User: A tyrosine on a strand of this target, a Bacteroidota polyketide cyclase/dehydrase, lies under a cluster of side chains from an antibody Fv. How do changes to the antibody affect the fit?

Target: MIATFFIYEQFEYDTNRTRNKNIGDMNIPINKNAPVQSSFNIYIDAPKEKVWGLLTNINDWPNWQSDITQAILNQDLGEGVAFKWKAGGLSFNSQIHTMIPEEKLGWTGNTIGAKAIHNWFLSSAGKGTEVYVEESLQGVFPNLFTGYFQKNLDKGVQKNLMELKLVSEK

Starting heavy and light chains: VH: QVQLVESGGVVVQPGGSLRLSCAASGFTFSDHSMHWVRQAPGKGLEWVSLILRHFDVEHYSDSVKGRFTISRDNSKNSLYLQMNSLRTEDTALYYCAKAGQSDLGQQYIDAWGQGTLVTVSS VL: QSVLTQPPSASGTPGQRVTISCSGSSAIIGDYGVNWYQHLPGTAPKLLIYSDNKRPSGVPDRFSGSKSGTSASLAISGLQSEDEADYYCAAQEGNNNAVFGGGTKLTVL

Folding the sequences together gives this model.
């Protein structure tokens, strides 16, 4: 199972990576064939070092992300590191697939009936930080309830970006 | 004062290619997402393409996907539209358009150019 | 066909109030801001309303926008002859894709 999962992710990574030039170098790009996909950007009037620190401090996510009730990281963050979190009544098992300090953070999420890919990008923009997020959600439940999950993902990504902005600008 | 000046619209045959340009001034070009919007004779406005600020992520309407390419050069304050495999239905006045600022980068247009006319005809 | 539906025409007399509707799905109108543009042929389009009901500087307060459910409206009170133009609603179709309504030709009688 572990070897099969790794091989599948490597194949999907290689195929999608050659097609996604403009936002570059994620080890696992979002699934462009997923029934549910969301992307948004935001300007944050704070240095990218501060925004990155808040984004990567996973254990503190519940203190500034109102939809997250639990987040548990038991080791130093890095590629291949796993963590667990709860949001929107769902429990996620996640693994970091990409970490380029102050530029890129990507992780996968597995929950009952759904699999997610979360890709976050930061770039300096004058004195502040531009953040771009793209996420995909697939599985039995997103396929059956596509409109519901699409609406909820769009709202959730926008809310996550606004809350990151608010905590970063404090 | 914001100015957007399009150029490059000419008569071209079906199957041909054409590159449109837009010169921007009066604002910090790199801080704004940019659009192309077109209007065919006797028709309404049709969104064509968007390039996001900073990351240059490109979005296209279904009618032009695979044929048109949006790009920008922030050092020249310029927006471009490369149009390939042109069809008669691509005949339109093409507007360069500037997105306004919003916290979430939601897309509204707060400034428009006067347009450049592309005619695709044999 | 546009995923945003507007009446193809509207009319009113000077001084009257006219309303132009824009309808679409909840995923477009319900979730994203609706914008309105005025277009006098031969000129550049002009932003009248953004984010459902906000007016940019320089747009008279007789132009107003509203949204309810899957429908948005542009209202023009105190109609004037120079308001004769085409009016377009616009919104996002999916993530970051934009869409325009088919447009409404307003005639001032």
């Amino acid at each position: 199972m572990i070897a099969t999962f790794f091989i599948y992710e490597q194949f999907e990574y290689d195929t999608n990576r050659t097609r996604n030039k403009n936002i570059g170098d994620m080890n696992i790009p979002i699934n462009k064939n997923a029934p549910v996909q969301s992307s948004f950007n935001i300007y944050i009037d704070a240095p990218k070092e501060k925004v990155w620190g808040l984004l990567t401090n996973i254990n503190d996510w519940p203190n500034w992300q109102s939809d997250i009730t639990q987040a548990i990281l038991n080791q130093d963050l890095g590629e291949g590191v796993a963590f667990k979190w709860k949001a929107g009544g769902l429990s996620f098992n996640s693994q970091i697939h990409t970490m380029i300090p102050e530029e890129k953070l990507g992780w996968t999420g597995n929950t009952i009936g759904a699999k997610a890919i979360h890709n976050w990008f930061l770039s300096s923009a004058g004195k502040g930080t531009e953040v771009y997020v793209e996420e995909s959600l697939q599985g039995v439940f997103p396929n059956l309830f596509t409109g519901y999950f699409q609406k909820n993902l769009d709202k959730g990504v926008q809310k996550n970006l606004m809350e990151l902005k608010l905590v970063s600008e404090k | 004062q914001v100015q957007l000046v399009e150029s490059g619209g000419v008569v071209v045959q079906p199957g041909g290619s054409l590159r449109l340009s837009c010169a921007a001034s009066g604002f910090t070009f790199s801080d704004h997402s940019m659009h192309w919007v077109r209007q065919a004779p006797g028709k309404g406005l049709e969104w064509v393409s968007l390039i996001l600020r900073h990351f240059d992520v490109e979005h296209y309407s279904d009618s032009v996907k695979g044929r048109f390419t949006i790009s920008r050069d922030n050092s020249k304050n310029s927006l471009y539209l490369q149009m390939n495999s042109l069809r008669t239905e691509d005949t339109a006045l093409y507007y360069c358009a500037k997105a306004g600022q919003s916290d979430l980068g939601q897309q509204y247009i707060d400034a428009w150019g006067q347009g450049t006319l592309v005619t695709v005809s044999s | 066909q546009s995923v945003l539906t507007q009446p193809p025409s509207a009319s009113g007399t000077p001084g009257q109030r006219v309303t132009i509707s824009c309808s679409g799905s909840s995923a477009i109108i319900g979730d994203y801001g609706v914008n309105w543009y005025q277009h006098l042929p031969g000129t550049a389009p002009k932003l009248l309303i953004y984010s459902d009901n906000k007016r940019p500087s320089g747009v008279p307060d007789r132009f107003s926008g509203s949204k309810s459910g899957t429908s948005a409206s542009l209202a023009i009170s105190g109609l004037q002859s120079e308001d004769e133009a085409d009016y377009y609603c616009a919104a996002q179709e999916g993530n970051n894709n934009a869409v325009f309504g088919g447009g409404t030709k307003l005639t001032v009688l």

Reply: Every structure and outcome here is calculated, with nothing measured. That tyrosine is Tyr132, in a site of strands and neighboring helices. Numbering is sequential along each chain. Each mutant is compared with the reference, the best design so far.

User: Heavy Leu52 and Val57, in CDR-H2, both rest on target Tyr132. What do L52N and V57L do together?

Reply: They bring a large predicted loss, with no reliable pose. The ring may need close-fitting nonpolar neighbors, but neither change is tested alone.

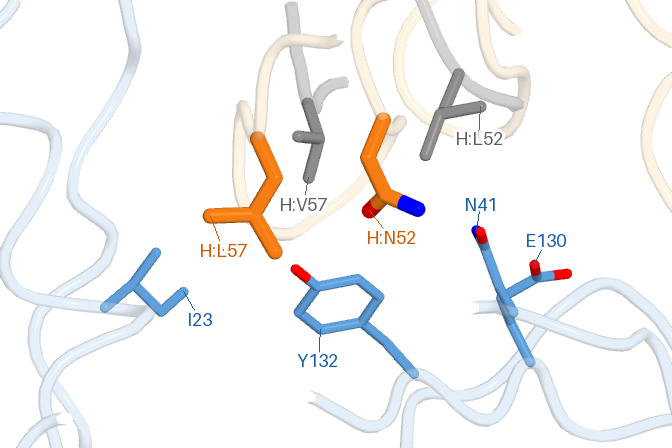
Heavy L52N and V57L near Tyr132, with old side chains gray, new ones orange and target residues blue. Throughout, dashed lines are the polar contacts of just the one model drawn; only those that persist from model to model count as bonds in the text.

User: Heavy Phe55 lies against target Phe121, Leu122, Ser123, Glu130 and Tyr132. What about F55K?

Reply: It is predicted to bind far worse, and its placement is uncertain. A flexible, charged lysine probably cannot replace a flat ring on this partly aromatic surface.

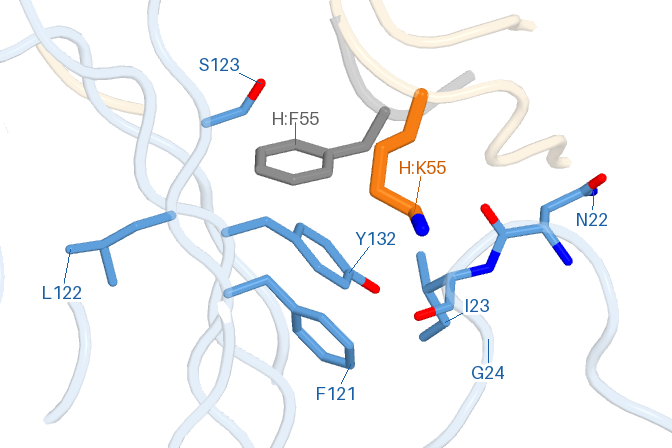
Heavy F55K, overlaid on the earlier pose, near target Phe121 and Tyr132.

User: And heavy H54L, where histidine touches target Ala125 and Glu130?

Reply: It underperforms badly in silico, with no dependable pose. Histidine's compact polar ring may suit this spot beside a carboxylate.

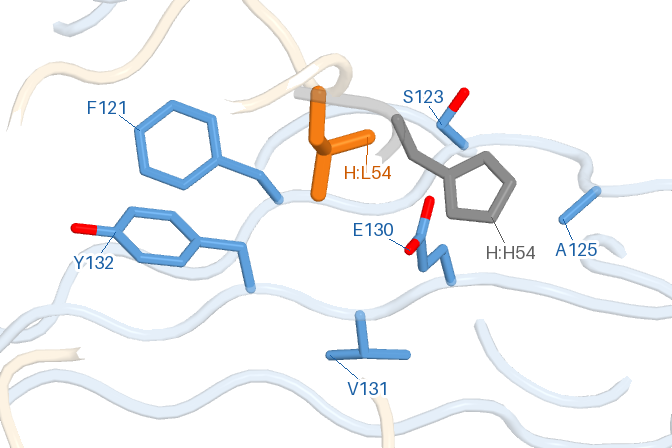
Heavy H54L near target Ala125 and Glu130.

User: Light Tyr32, in CDR-L1, meets target Phe40. How does Y32W compare?

Reply: Predicted binding is about level, so tyrosine stays. Tryptophan also meets Phe40, suggesting either ring serves. Elsewhere, heavy Phe55 reaches target Ile23, and heavy Gly105 pairs backbones with Asn41.

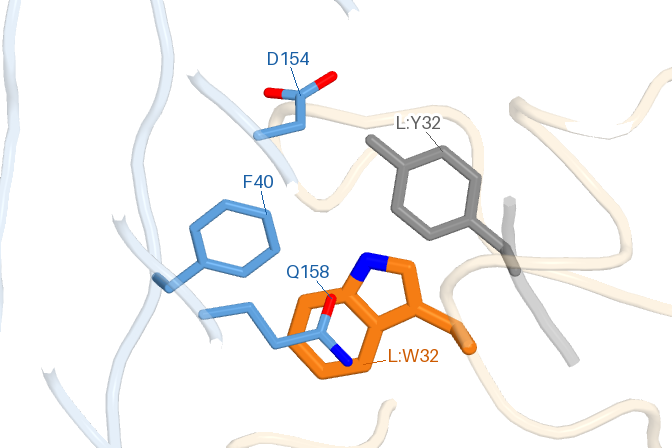
Light Y32W beside target Phe40.

User: Heavy Arg53 forms a salt bridge with target Glu130. What happens with R53Y?

Reply: The predicted loss is large, and no convincing pose emerges. Neutral tyrosine cannot supply the charge pairing, which is the likely cause.

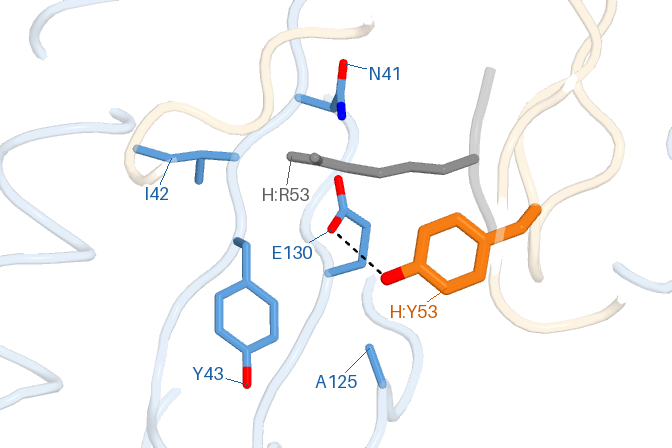
Heavy R53Y with target Glu130 and Tyr43.

User: In CDR-H3, heavy Asp103 grazes target Ile42, Tyr43, Met162 and Lys165, while Leu104 sits against Ile42, Gln158 and Met162. What of D103Y with L104Q?

Reply: This mutant is predicted to bind much worse and cannot be placed reliably. Removing an acid near lysine could hurt, as could putting an amide on a greasy patch.

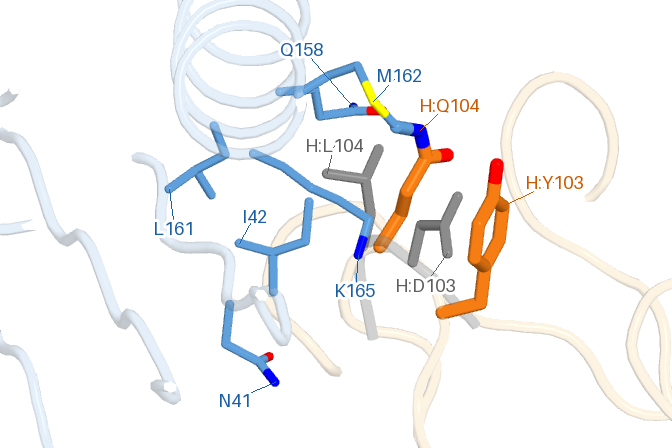
Heavy D103Y and L104Q near target Ile42, Met162 and Lys165.

User: Light Asp31 only brushes target Lys151 and Lys155. What does D31N do?

Reply: It gives a predicted gain and becomes the reference. Asn31 hydrogen-bonds to Asp154 and Gln158 on the target helix, and light Gly94 gains backbone bonds to Ser38 and Ser39. The neutral amide can donate hydrogen bonds, and probably approaches Asp154 where an acid would be repelled.

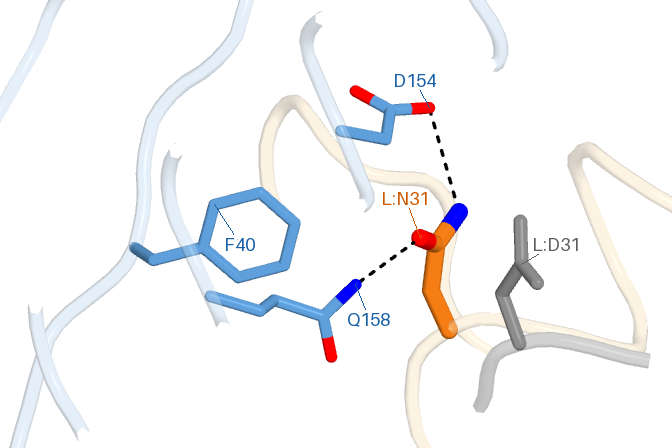
Light D31N near target Asp154 and Gln158, with the old binder overlaid on the new pose.

User: Heavy Leu104 now touches target Ile42 and Met162, and light Asn96, in CDR-L3, hydrogen-bonds to Ser39. How about heavy L104V with light N96Q?

Reply: The pair outperforms the reference in silico, and both changes carry forward. Val104 lies against target Phe40. Gln96 keeps the Ser39 bond, adds one to Asn41 and touches Phe40, though light Gly94 loses its Ser38 bond. The longer amide and shorter hydrophobe may both fit the strand better, but their contributions cannot be separated.

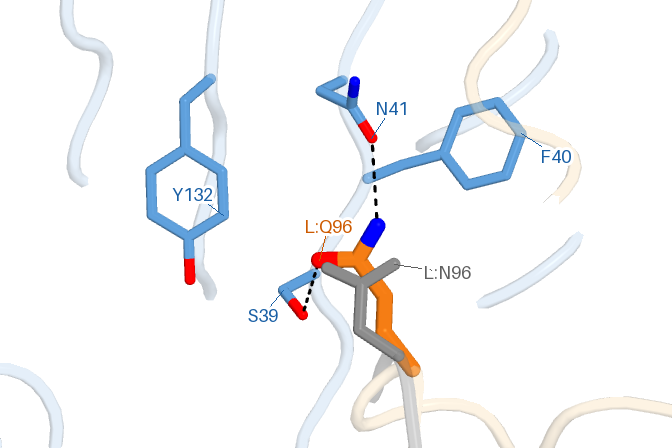
Light N96Q beside target Ser39, Phe40 and Asn41.

User: Heavy Gly105 makes a backbone hydrogen bond with target Asn41. What follows from G105K?

Reply: A large predicted loss. Lysine merely skims target Gln158, and heavy Asp103 loses its backbone bond with Tyr43. A long side chain probably keeps the loop from lying along the strand.

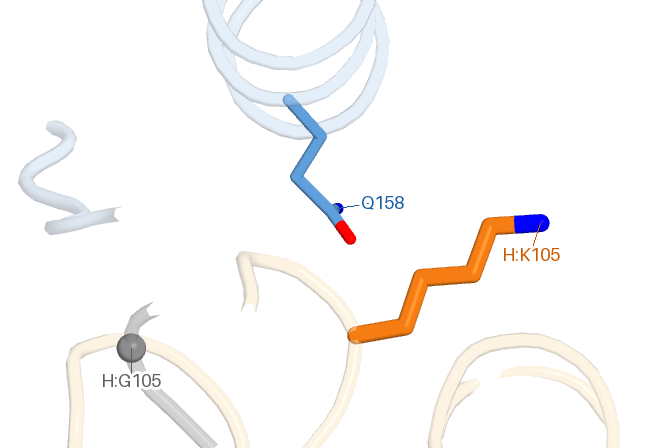
Heavy G105K near target Gln158, with the old binder overlaid on the new pose.

User: Heavy His59 has only glancing contact with target Ser39 and Tyr132. And H59W?

Reply: It is predicted to bind worse. Tryptophan makes the same faint contacts, and although heavy Leu52 reaches target Asn41, light Gln96 loses its bonds to Ser39 and Asn41. The larger ring may crowd that glutamine.

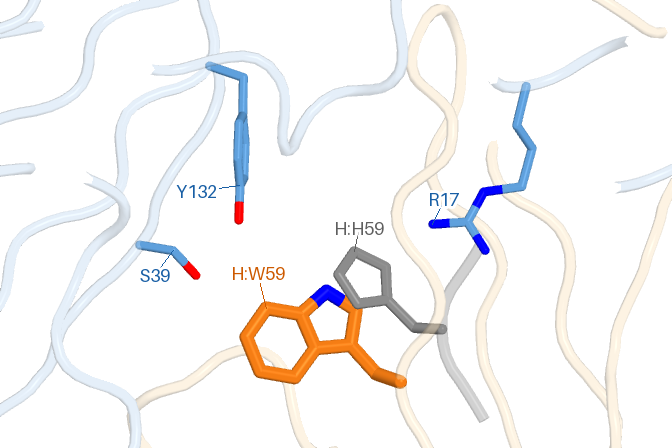
Heavy H59W near target Ser39 and Tyr132.

User: Light Gly94 pairs its backbone with target Ser39. What about G94R?

Reply: In silico it underperforms by a wide margin. Arginine lies against target Gln150 and Asp154 instead, while light Ser26 and Asn31 lose hold of Lys151. There seems to be little room here for a sizable side chain.

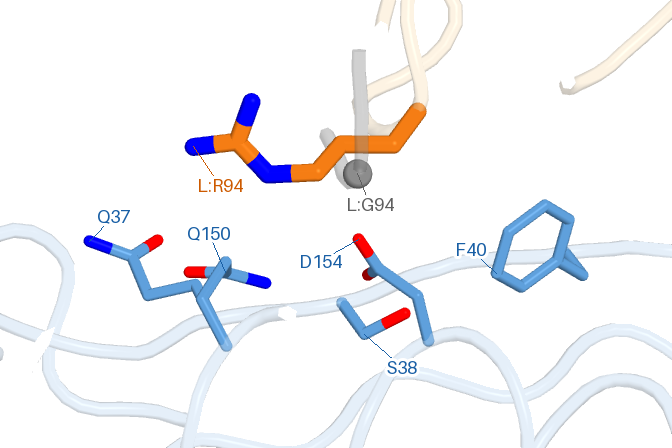
Light G94R near target Gln150 and Asp154.

User: Heavy His54 rests on target Ala125 and Glu130, and light Gln92 grazes Phe40. How does heavy H54R with light Q92Y fare?

Reply: The pair is predicted to bind far worse. Arg54 keeps those neighbors, adds Ser123 and bonds to the Ser124 backbone, but Tyr92 finds no lasting contact. Heavy Asp103 loses target Tyr43 and Lys165, so either change may be unsettling CDR-H3.

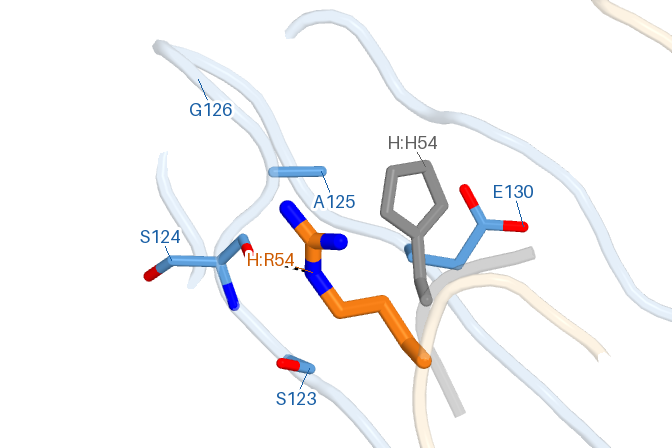
Heavy H54R near target Ser124, Ala125 and Glu130.

User: Heavy Asp56 lightly touches Asn20 and Asn22 of the target. What does D56F give?

Reply: The result is a large predicted loss. The ring settles on Asn22, but heavy Arg53 packs less against target Glu130, and contacts with Lys151 and Lys165 weaken. This polar edge may suit a bulky hydrophobe poorly.

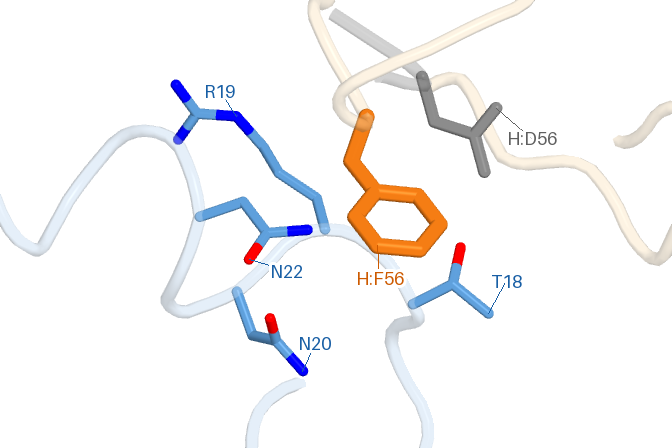
Heavy D56F near target Asn20 and Asn22.

User: Light Ala27 skims target Gln150, Lys151 and Asp154, and light Gly94 has its Ser39 backbone bond. What about A27I with G94L?

Reply: Together they underperform heavily in silico. Ile27 has no stable contact, Leu94 meets Asp154, and heavy Val104 and Gly105 lose target Phe40 and Asn41. Bulk at 94 is again a plausible cause, though A27I may contribute.

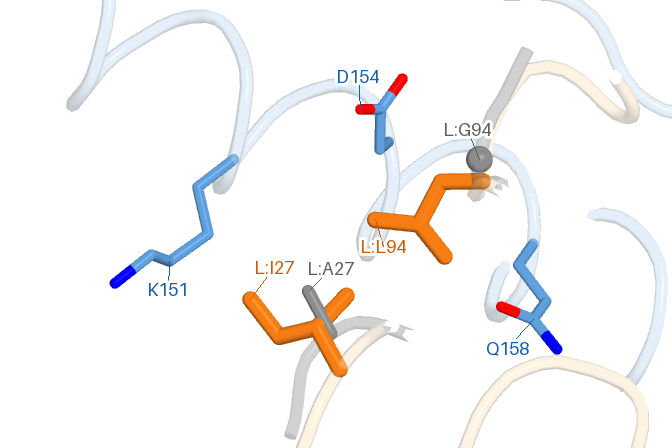
Light A27I and G94L near target Lys151 and Asp154, with the old binder overlaid on the new pose.

User: Light Asn31 engages target Lys151, Asp154, Lys155 and Gln158, while heavy His54 touches Ala125 and Glu130. What if light N31Q joins heavy H54M?

Reply: That mutant is predicted to bind much worse, with no trustworthy pose. Glutamine may overshoot asparagine's partners, but losing the histidine ring could be enough.

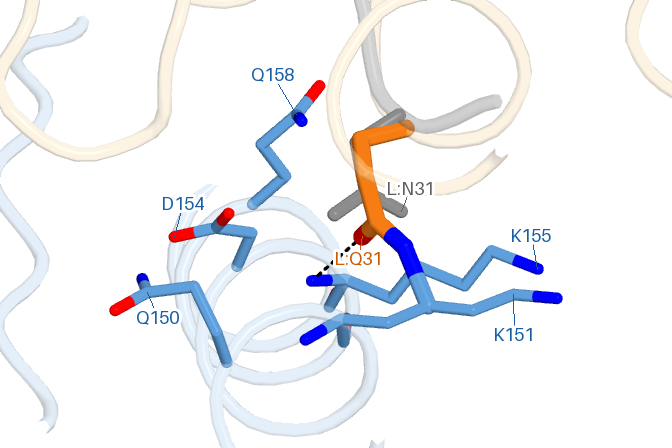
Light N31Q near target Lys151, Asp154 and Gln158.

User: And heavy H54Q with V57I, given that same histidine and Val57's seat on target Tyr132?

Reply: They produce a large predicted loss. Gln54 keeps Glu130 but not Ala125. Ile57 keeps Tyr132 and reaches target Ile23, which heavy Phe55 loses. Histidine's shape may matter beyond its polarity, though V57I clouds the inference.

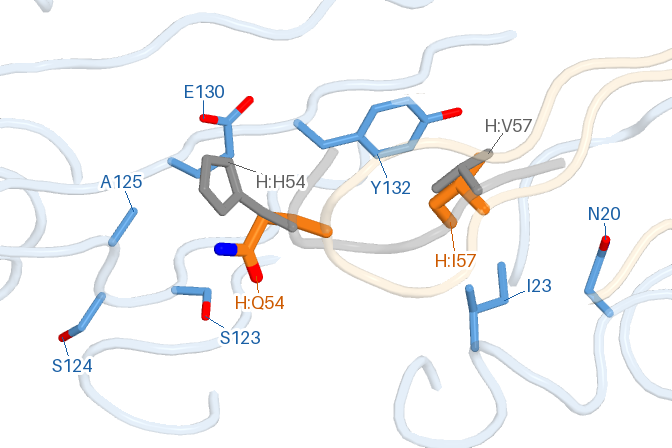
Heavy H54Q and V57I near target Ile23, Glu130 and Tyr132.

User: Heavy Arg53 still pairs with target Glu130. How does R53Y do in the current reference?

Reply: It again underperforms severely in silico and has no reliable pose. The carried changes apparently cannot make up for that salt bridge.

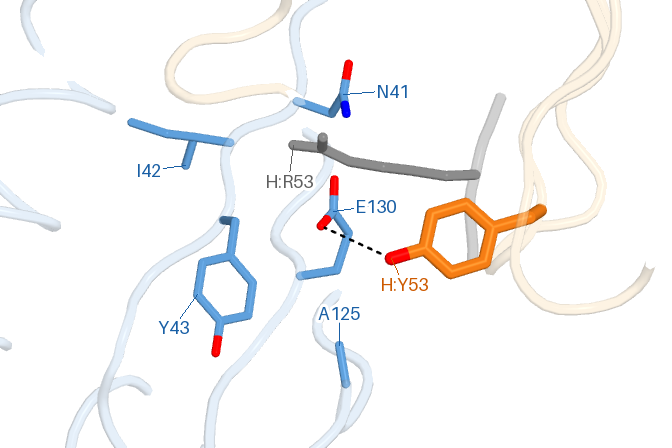
Heavy R53Y with target Glu130 and Tyr43.

User: Which design comes out best overall?

Reply: The one carrying heavy L104V with light D31N and N96Q. It is predicted to bind far better than the start, and its modelled interface is confident.

Final sequences: VH: QVQLVESGGVVVQPGGSLRLSCAASGFTFSDHSMHWVRQAPGKGLEWVSLILRHFDVEHYSDSVKGRFTISRDNSKNSLYLQMNSLRTEDTALYYCAKAGQSDVGQQYIDAWGQGTLVTVSS VL: QSVLTQPPSASGTPGQRVTISCSGSSAIIGNYGVNWYQHLPGTAPKLLIYSDNKRPSGVPDRFSGSKSGTSASLAISGLQSEDEADYYCAAQEGNQNAVFGGGTKLTVL

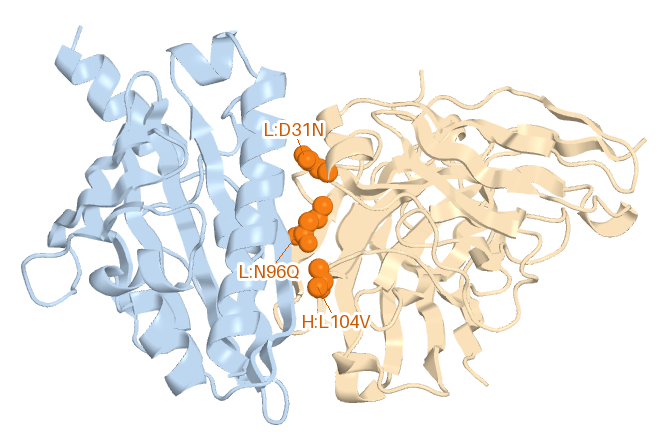
The whole final complex, with the target pale blue, the binder pale orange and changed side chains as orange spheres.

User: So what does this target want from a binder?

Reply: On the heavy chain, the predictions favor arginine at 53 and histidine at 54 beside target Glu130, an aromatic ring at 55 over Phe121 and Tyr132, and aliphatic Leu52 and Val57 against that tyrosine.

Along the target strand from Ser39 to Tyr43, they favor backbone pairing through light Gly94, heavy Gly105 and heavy Asp103, which also forms a salt bridge with Lys165. Target Phe40 takes an aromatic at light 32, and heavy Val104 and light Gln96 are favored there as a pair. Against helical Asp154 and Gln158, they favor a short neutral amide at light 31.

They disfavor an acid at light 31, long side chains at either glycine, large aromatics at heavy 56 or 59, and replacing heavy Arg53, His54 or Phe55.